# Fitting a helical minibinder to a mycobacterial lectin

The binder covers a patch of β-strands and adjoining loops on a mannose-binding lectin from Mycobacteriales. Valine, tyrosine, proline and tryptophan side chains offer nonpolar surface there, bordered by charged loop residues. The 65-residue minibinder meets this patch with its second and third helices.

Target sequence: MGDTLTEGQKLEKGGSLTSNNGAYTLTLQDDGNLVLEARGQAVWSTSTNGQDVVRAEVQTDGNFVLYTSEKPVWHTDTKGKKDVKLVLQDDRNLVLYAADGPAWSSKTETSEPPPPAPEAAAPEPEVAPAAVEEPAPPAGT

Starting binder: DEEEKELERKFAEFREYLRLYKEGKNVSKMEAMRQAVRVFNYGYDRFSKEDKKEFKELWKELESQ

Predicted structure:
């Protein structure tokens, strides 16, 4: 899926986009929330948790809409825009672009440099959790 | 005034990124597009007719590359 949804594409429960720099994810969570995270910390959401959202769809009519099995519950209100695509950007912004320019944004861009690529960004796990050395099974005698 | 000066600064940044992109000078299309979004986010729905026209012209120029 990458960092972009184009017209007719959707996220289903557990589906996600990841920014090209690896730092940001947009996930349709099982609780129905669509959540933008920076390295696992929520920075924006549709606040649709508790509604049974089953898909978030970029529609051919130009709208981006979250649906339960029965009804829409959130949208960008961009019906009528042409050639739309939803992009999760390396500046932490979620933007719906149309042929005539940007049409909607989560407004979550950051002026801070993106964090380093995640491959070496957090080597700490090798050393940090010294508190737990994987206890032996209870019957370890 | 303060808001109009900030909008003017954001337009100037978008124009500069677009120029650098068109000249092949270490600015990607996506970087120029991000500057366009920063202008848009400053309140596109409330821009003057002239500012909306300029914005769409700059976007058209970016997309034509």
């Amino acid at each position: 899926m990458g960092d972009t949804l184009t017209e007719g594409q959707k996220l289903e429960k557990g589906g996600s986009l990841t920014s090209n720099n690896g730092a940001y994810t947009l996930t349709l969570q099982d609780d129905g929330n669509l959540v933008l995270e920076a390295r696992g910390q929520a920075v924006w959401s549709t606040s649709t948790n508790g509604q049974d959202v089953v898909r978030a769809e970029v529609q051919t009519d130009g709208n981006f809409v979250l649906y339960t099995s029965e009804k829409p519950v959130w949208h960008t209100d961009t019906k009528g825009k042409k050639d739309v695509k939803l992009v999760l950007q390396d500046d932490r912004n979620l933007v719906l672009y149309a042929a005539d320019g940007p049409a909607w944004s989560s407004k979550t861009e950051t002026s801070e440099p993106p964090p380093p690529a995640p491959e070496a960004a957090a080597p700490e796990p090798e050393v940090a959790p010294a508190a737990v050395e994987e206890p032996a099974p209870p019957a370890g005698t | 005034d303060e808001e109009e000066k900030e909008l003017e600064r954001k337009f100037a940044e978008f124009r500069e990124y677009l120029r650098l992109y068109k000249e092949g000078k270490n600015v990607s299309k996506m970087e120029a597009m991000r500057q366009a979004v920063r202008v848009f986010n400053y309140g596109y729905d409330r821009f003057s007719k002239e500012d909306k026209k300029e914005f769409k012209e700059l976007w058209k120029e970016l997309e034509s590359q």

Every structure and binding outcome here is a computer prediction, with nothing measured. Each trial mutates the running best and is compared with it. Residues numbered up to 65 below belong to the binder, and higher numbers to the target.

## Helix 2 across the strands

Trial 1, V37I+F40L, is computed to be unfavorable. V37 rests against target V95, Y97 and P102, while F40 covers P102, A103 and W104. The variant cannot be placed reliably, so any explanation is an inference: isoleucine may crowd the valine's site, or leucine may cover too little.

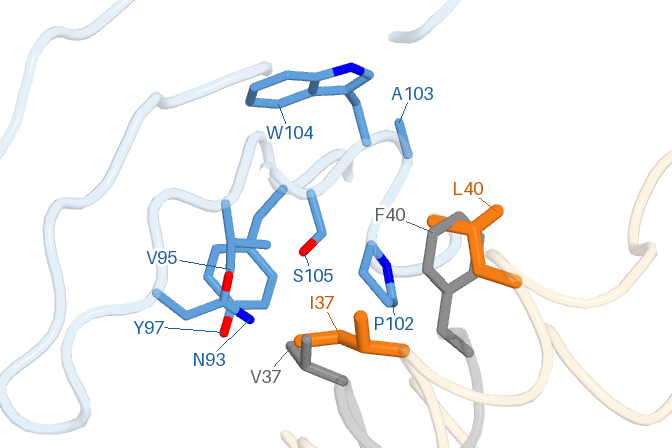
V37I+F40L near target V95, Y97, P102 and W104, with old side chains gray, new ones orange and target residues blue. These views use one predicted model apiece and draw its polar contacts as dashes; the text goes by what most predictions agree on, which may be fewer bonds.

In trial 2, Q35K+F40K+N41F is computed to be strongly favorable and becomes the running best. N41 only hydrogen-bonded to S105, whereas F41 spreads over P102, A103, W104 and S105. K40 lies against P102 and hydrogen-bonds to its backbone, and binder Y42 gains contact with K107 and a hydrogen bond to E109. Position 35 makes no lasting contact either way. Shifting the aromatic ring along the helix plausibly improves the fit, though no mutation is isolated.

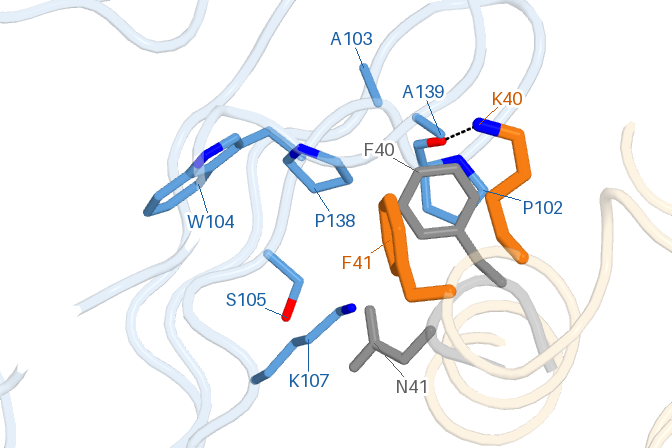
N41F and F40K beside target P102, A103, W104, S105 and K107.

M33E+R34Y, trial 3, is computed to be very unfavorable. M33 leans on Y97 and R34 forms a salt bridge with D91, but the variant has no dependable pose. Putting a carboxylate against an aromatic ring and removing the partner of an acid could both hurt.

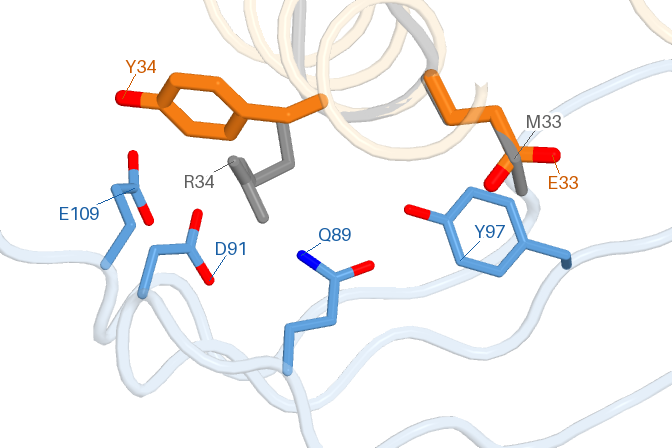
R34Y+M33E laid onto the earlier pose, near target D91 and Y97.

Trial 4 makes V37F+F41M+E63R, also computed to be strongly unfavorable. The bulkier F37 leaves Y97 and reaches S105 and E109, M41 keeps only P102 and W104, and binder F55 loses P102. R63, replacing a glutamate that grazed A99, hydrogen-bonds to the D83 and A98 backbones but sits near the like-charged K85. The new bonds apparently cannot offset the disturbed central packing.

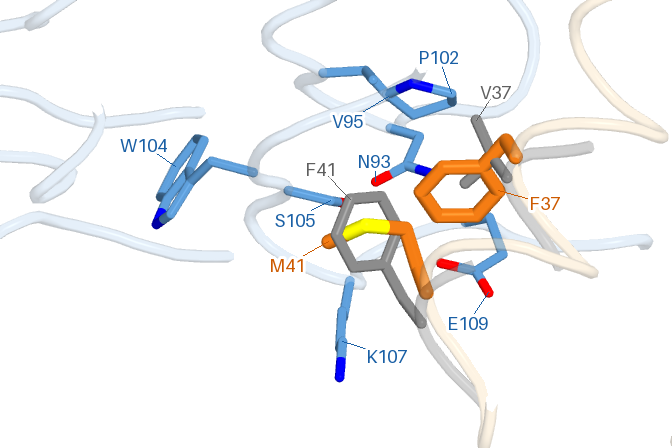
F41M and V37F among target V95, P102, W104, S105 and E109.

For trial 5, R38K+F41D+D51Q, the computed effect is unfavorable. D41 hydrogen-bonds to S105 and touches K107, but abandons the ring's P102–W104 surface and brings negative charge near E109. Y42 also loses its contacts. Position 38 only brushes E109 before and after, and 51 stays off the interface, making F41D the likeliest cause.

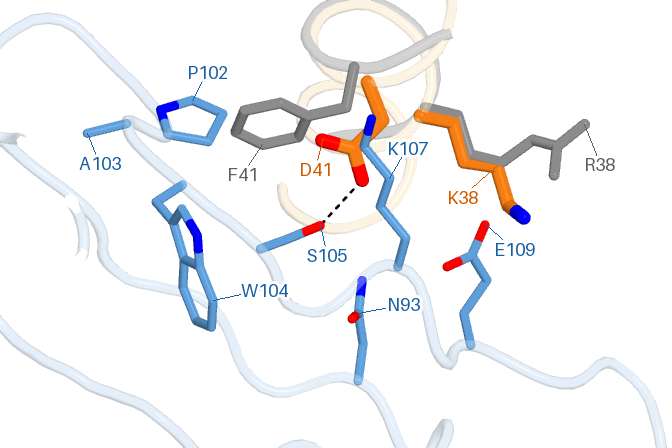
F41D and R38K with target P102, W104, S105, K107 and E109.

## The rim and the surface around P102

Trial 6, E16K+E63M, is computed to be favorable and is carried forward. Position 16 on helix 1 has no steady target contact, and M63 gives up the glutamate's faint touch on A99. These contacts do not explain the gain, although losing negative charge might suit a target rich in acidic residues.

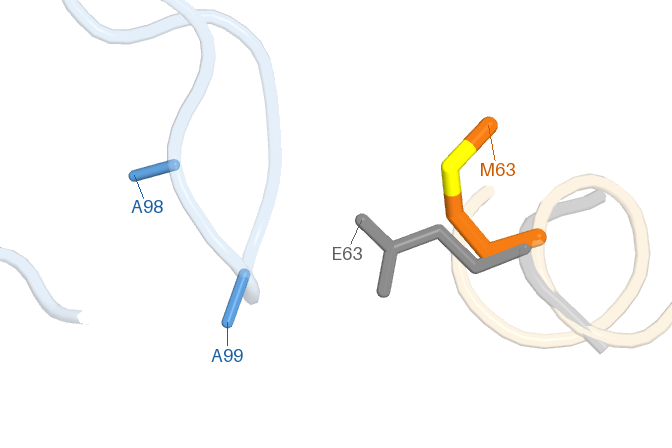
E63M near target A98 and A99.

A strongly unfavorable result is computed for trial 7, R34F+F41I+F55M. In the running best, R34 lies against D91, F55 on helix 3 touches P102, and F41 covers P102–S105 while its backbone hydrogen-bonds to K107. The variant finds no convincing placement. Losing both flat rings around the proline may matter, as may losing the charge at 34.

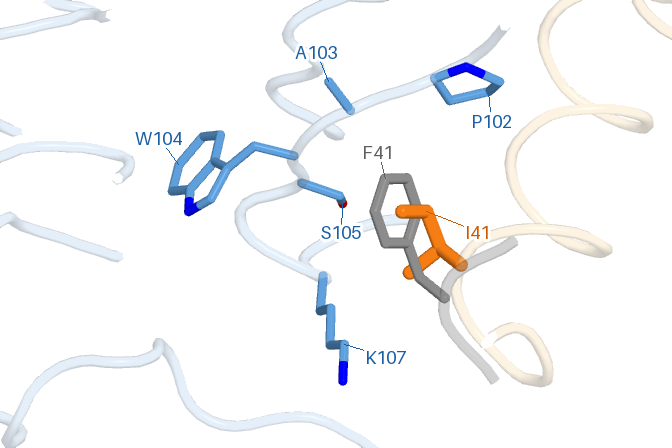
F41I laid onto the earlier pose, against target P102–S105 and K107.

K10Y+K40F in trial 8 is computed to be markedly unfavorable, leaving the pose uncertain. K10 is away from the target, while K40 offered P102 both packing and a backbone hydrogen bond. Phenylalanine cannot donate that bond, and the starting residue may no longer fit now that 41 is aromatic too.

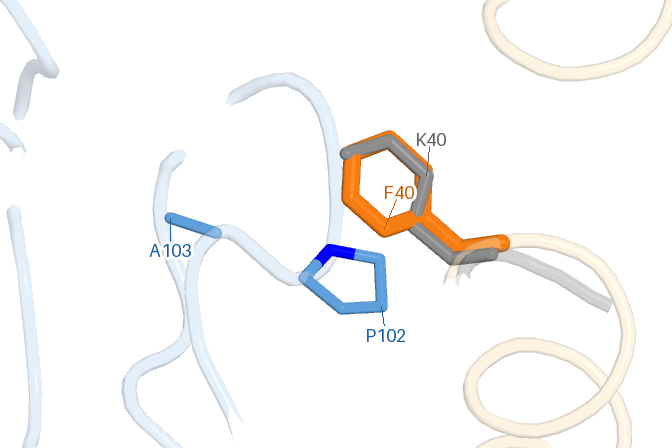
K40F beside target P102 and A103.

Trial 9 tries A36K+F55Y, which is computed to be highly unfavorable. A36 skims P102 and F55 rests on it. With no trustworthy pose for the variant, I can only infer that a long lysine or an added hydroxyl is hard to accommodate beside the proline.

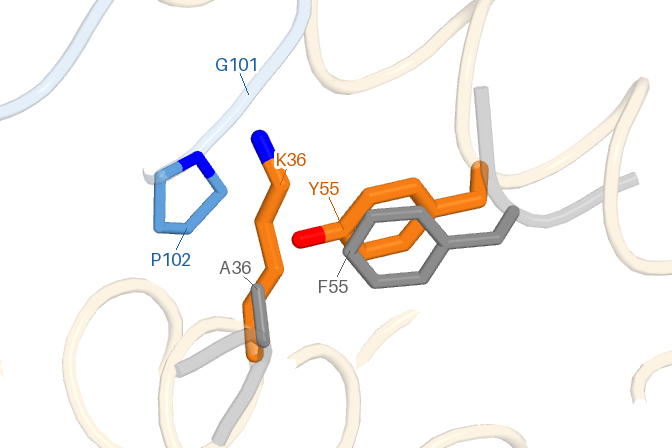
F55Y+A36K laid onto the earlier pose, near target G101 and P102.

With R34E+K40M+Y42E, trial 10 is computed to be very unfavorable, and again no clear pose emerges. The mutations put acids where R34 met D91 and where Y42, in the loop after helix 2, met K107 and E109. Charge repulsion is plausible at both sites, and methionine cannot reproduce K40's hydrogen bond.

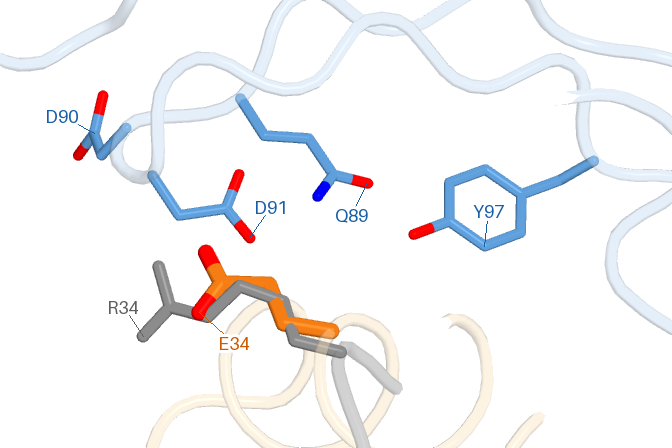
R34E near target Q89, D90, D91 and Y97.

The pair in trial 11, F41I+F55S, is computed to be strongly unfavorable. Both original rings touch P102, and the variant cannot be positioned with confidence. A branched isoleucine and a small polar serine probably leave much of that nonpolar surface uncovered.

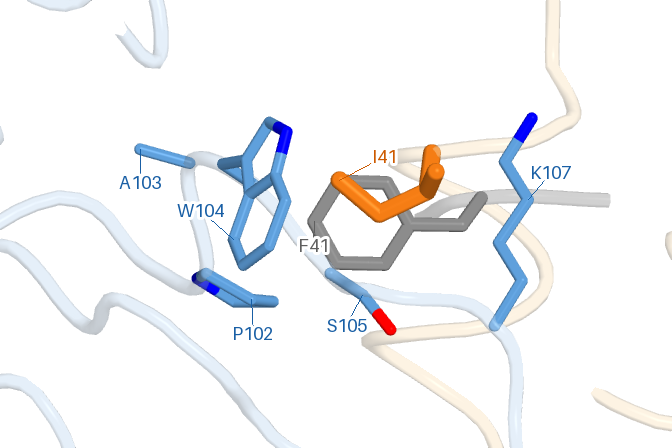
F41I against target P102–S105 and K107.

Trial 12, M33L+F41Q, is likewise computed to be very unfavorable, with no settled pose. Leucine may lack methionine's reach toward Y97, and glutamine is a polar substitute for the ring covering P102–S105. Their separate costs are unknown.

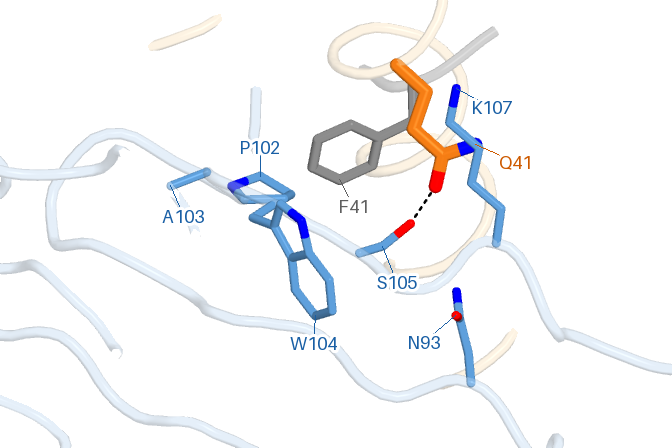
F41Q near target N93, P102, W104 and S105.

## The ends of helix 2 and the acidic loops

M30W+R34V, trial 13, is computed to be sharply unfavorable. M30 sat against Q89, but the larger tryptophan only grazes Q89 and Y97. The short V34 scarcely reaches D91, and binder R38 loses its salt bridge to E109. Long, flexible side chains seem better suited to this edge.

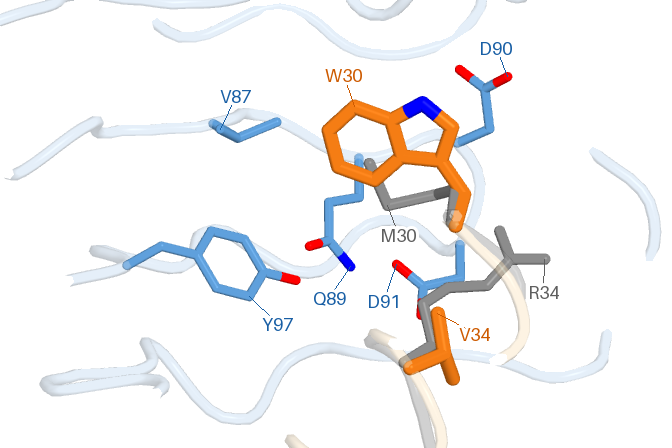
M30W+R34V near target Q89, D91 and Y97.

Trial 14 combines K40Y+F41D+D51Q and is computed to be unfavorable. Y40 trades the lysine's bond to P102 for one to the A103 backbone and covers P102–W104, much as the starting F40 did. D41 hydrogen-bonds to N93 and S105, while 51 remains out of contact. As in trial 5, Y42 loses K107 and E109, suggesting that a ring at 40 does not fully replace one at 41.

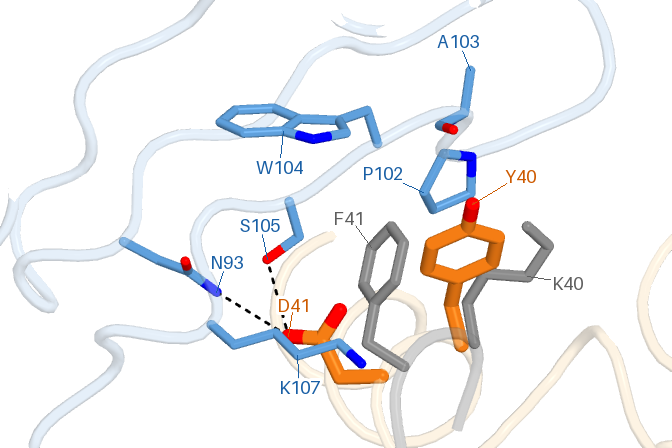
F41D and K40Y, with the old binder laid onto the new pose, near target N93, P102–S105 and K107.

In trial 15, L20E+R34K+R38K is computed to be about neutral, so the running best stays. K34 still lies against D91, K38 preserves the salt bridge to E109, and position 20 remains off the interface. Binder W59 adds a hydrogen bond to the A98 backbone without a net gain. Lysine appears able to stand in for arginine at both acidic sites.

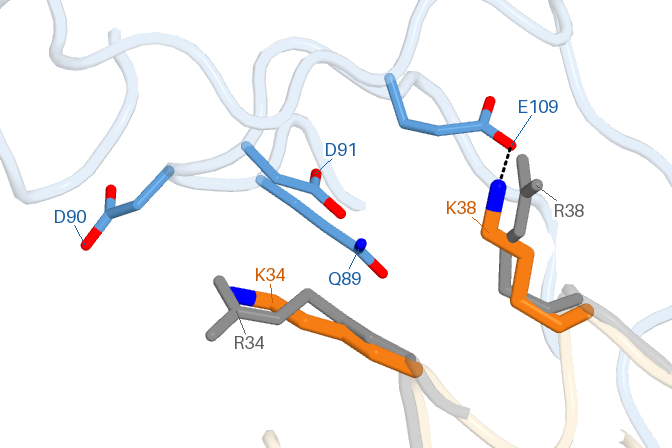
R34K and R38K with target D91 and E109.

## Outer positions and the residues flanking P102

Trial 16, K10R+E31D, is computed to be favorable and becomes the running best. Both mutations conserve charge, and neither position holds a steady target contact before or after. The contacts offer no explanation for this gain.

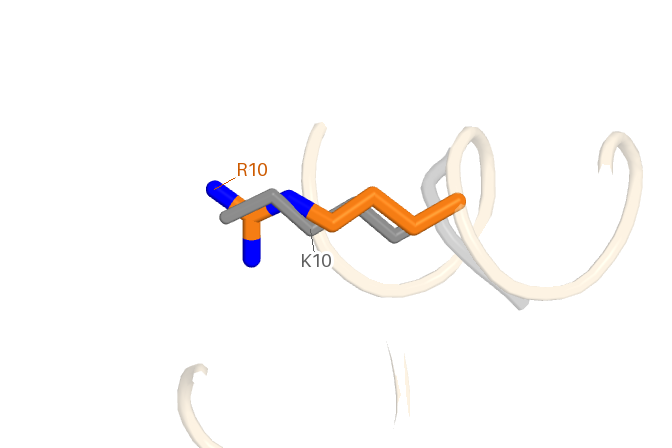
K10R, with no target residue close enough to draw.

For K40I+F55I in trial 17, the outcome is computed to be strongly unfavorable. K40 now contributes packing alone on P102, which I40 retains, but I55 loses the phenylalanine's contact with that proline. The shorter side chain at 55 may be the problem, although β-branched residues also suit helices less well.

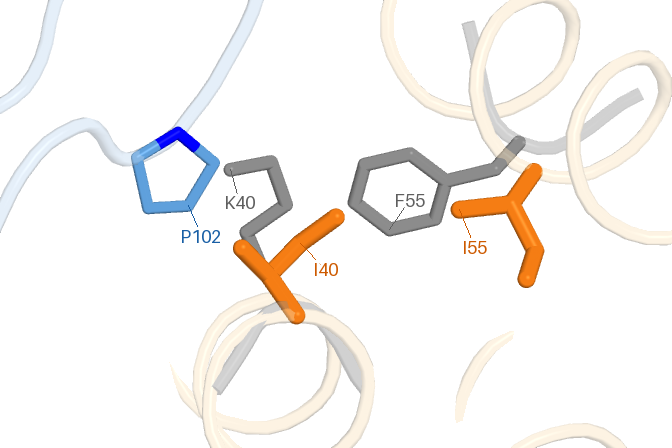
K40I+F55I around target P102.

Trial 18, K40F+F55Y, is computed to be very unfavorable as well. F40 still touches P102, while Y55 makes only glancing contact. Each mutation appeared in an earlier unfavorable combination, but neither is tested alone, so both crowding at 40 and the hydroxyl at 55 remain possible causes.

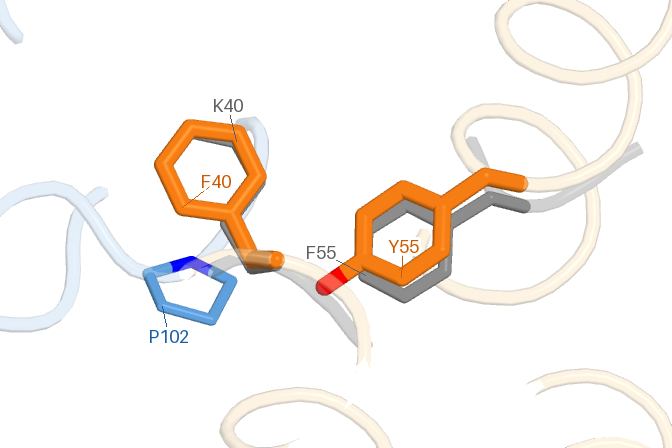
K40F+F55Y around target P102.

## What this surface asks of a binder

The overall best is the trial 16 design, carrying K10R+E16K+E31D+Q35K+F40K+N41F+E63M. Its predicted binding is far better than the start's, and its interface is modelled with confidence.

Final binder: DEEEKELERRFAEFRKYLRLYKEGKNVSKMDAMRKAVRVKFYGYDRFSKEDKKEFKELWKELMSQ

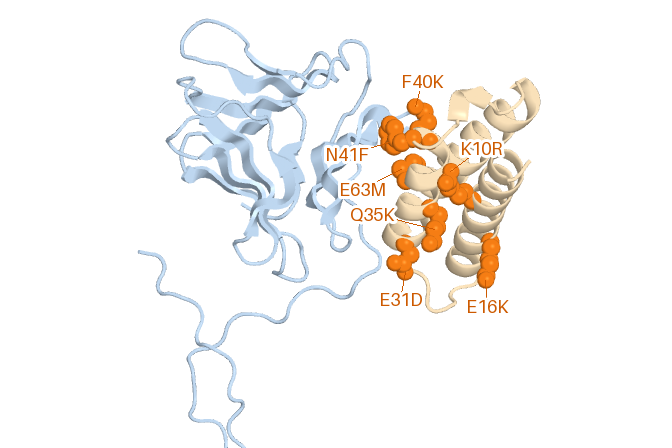
The final complex, with the target pale blue, the binder pale orange and side chains that differ from the start as orange spheres.

The predictions favor surrounding target P102 with well-fitted side chains: a compact V37 that also meets V95 and Y97, phenylalanine at 41 extending over A103–S105, phenylalanine at 55, and lysine at 40. M33 covers Y97, as does W59, which also contacts D100–P102 and hydrogen-bonds to the A99 backbone, though W59 is never varied. At the edges, they favor long basic residues at 34 and 38 facing D91 and E109, with Y42 against K107 and E109.

Because every trial combines mutations, the warnings are provisional. The predictions argue against extra bulk at 36 or 37, replacing either phenylalanine, a second ring at 40 beside F41, and acids at 33, 34, 41 or 42.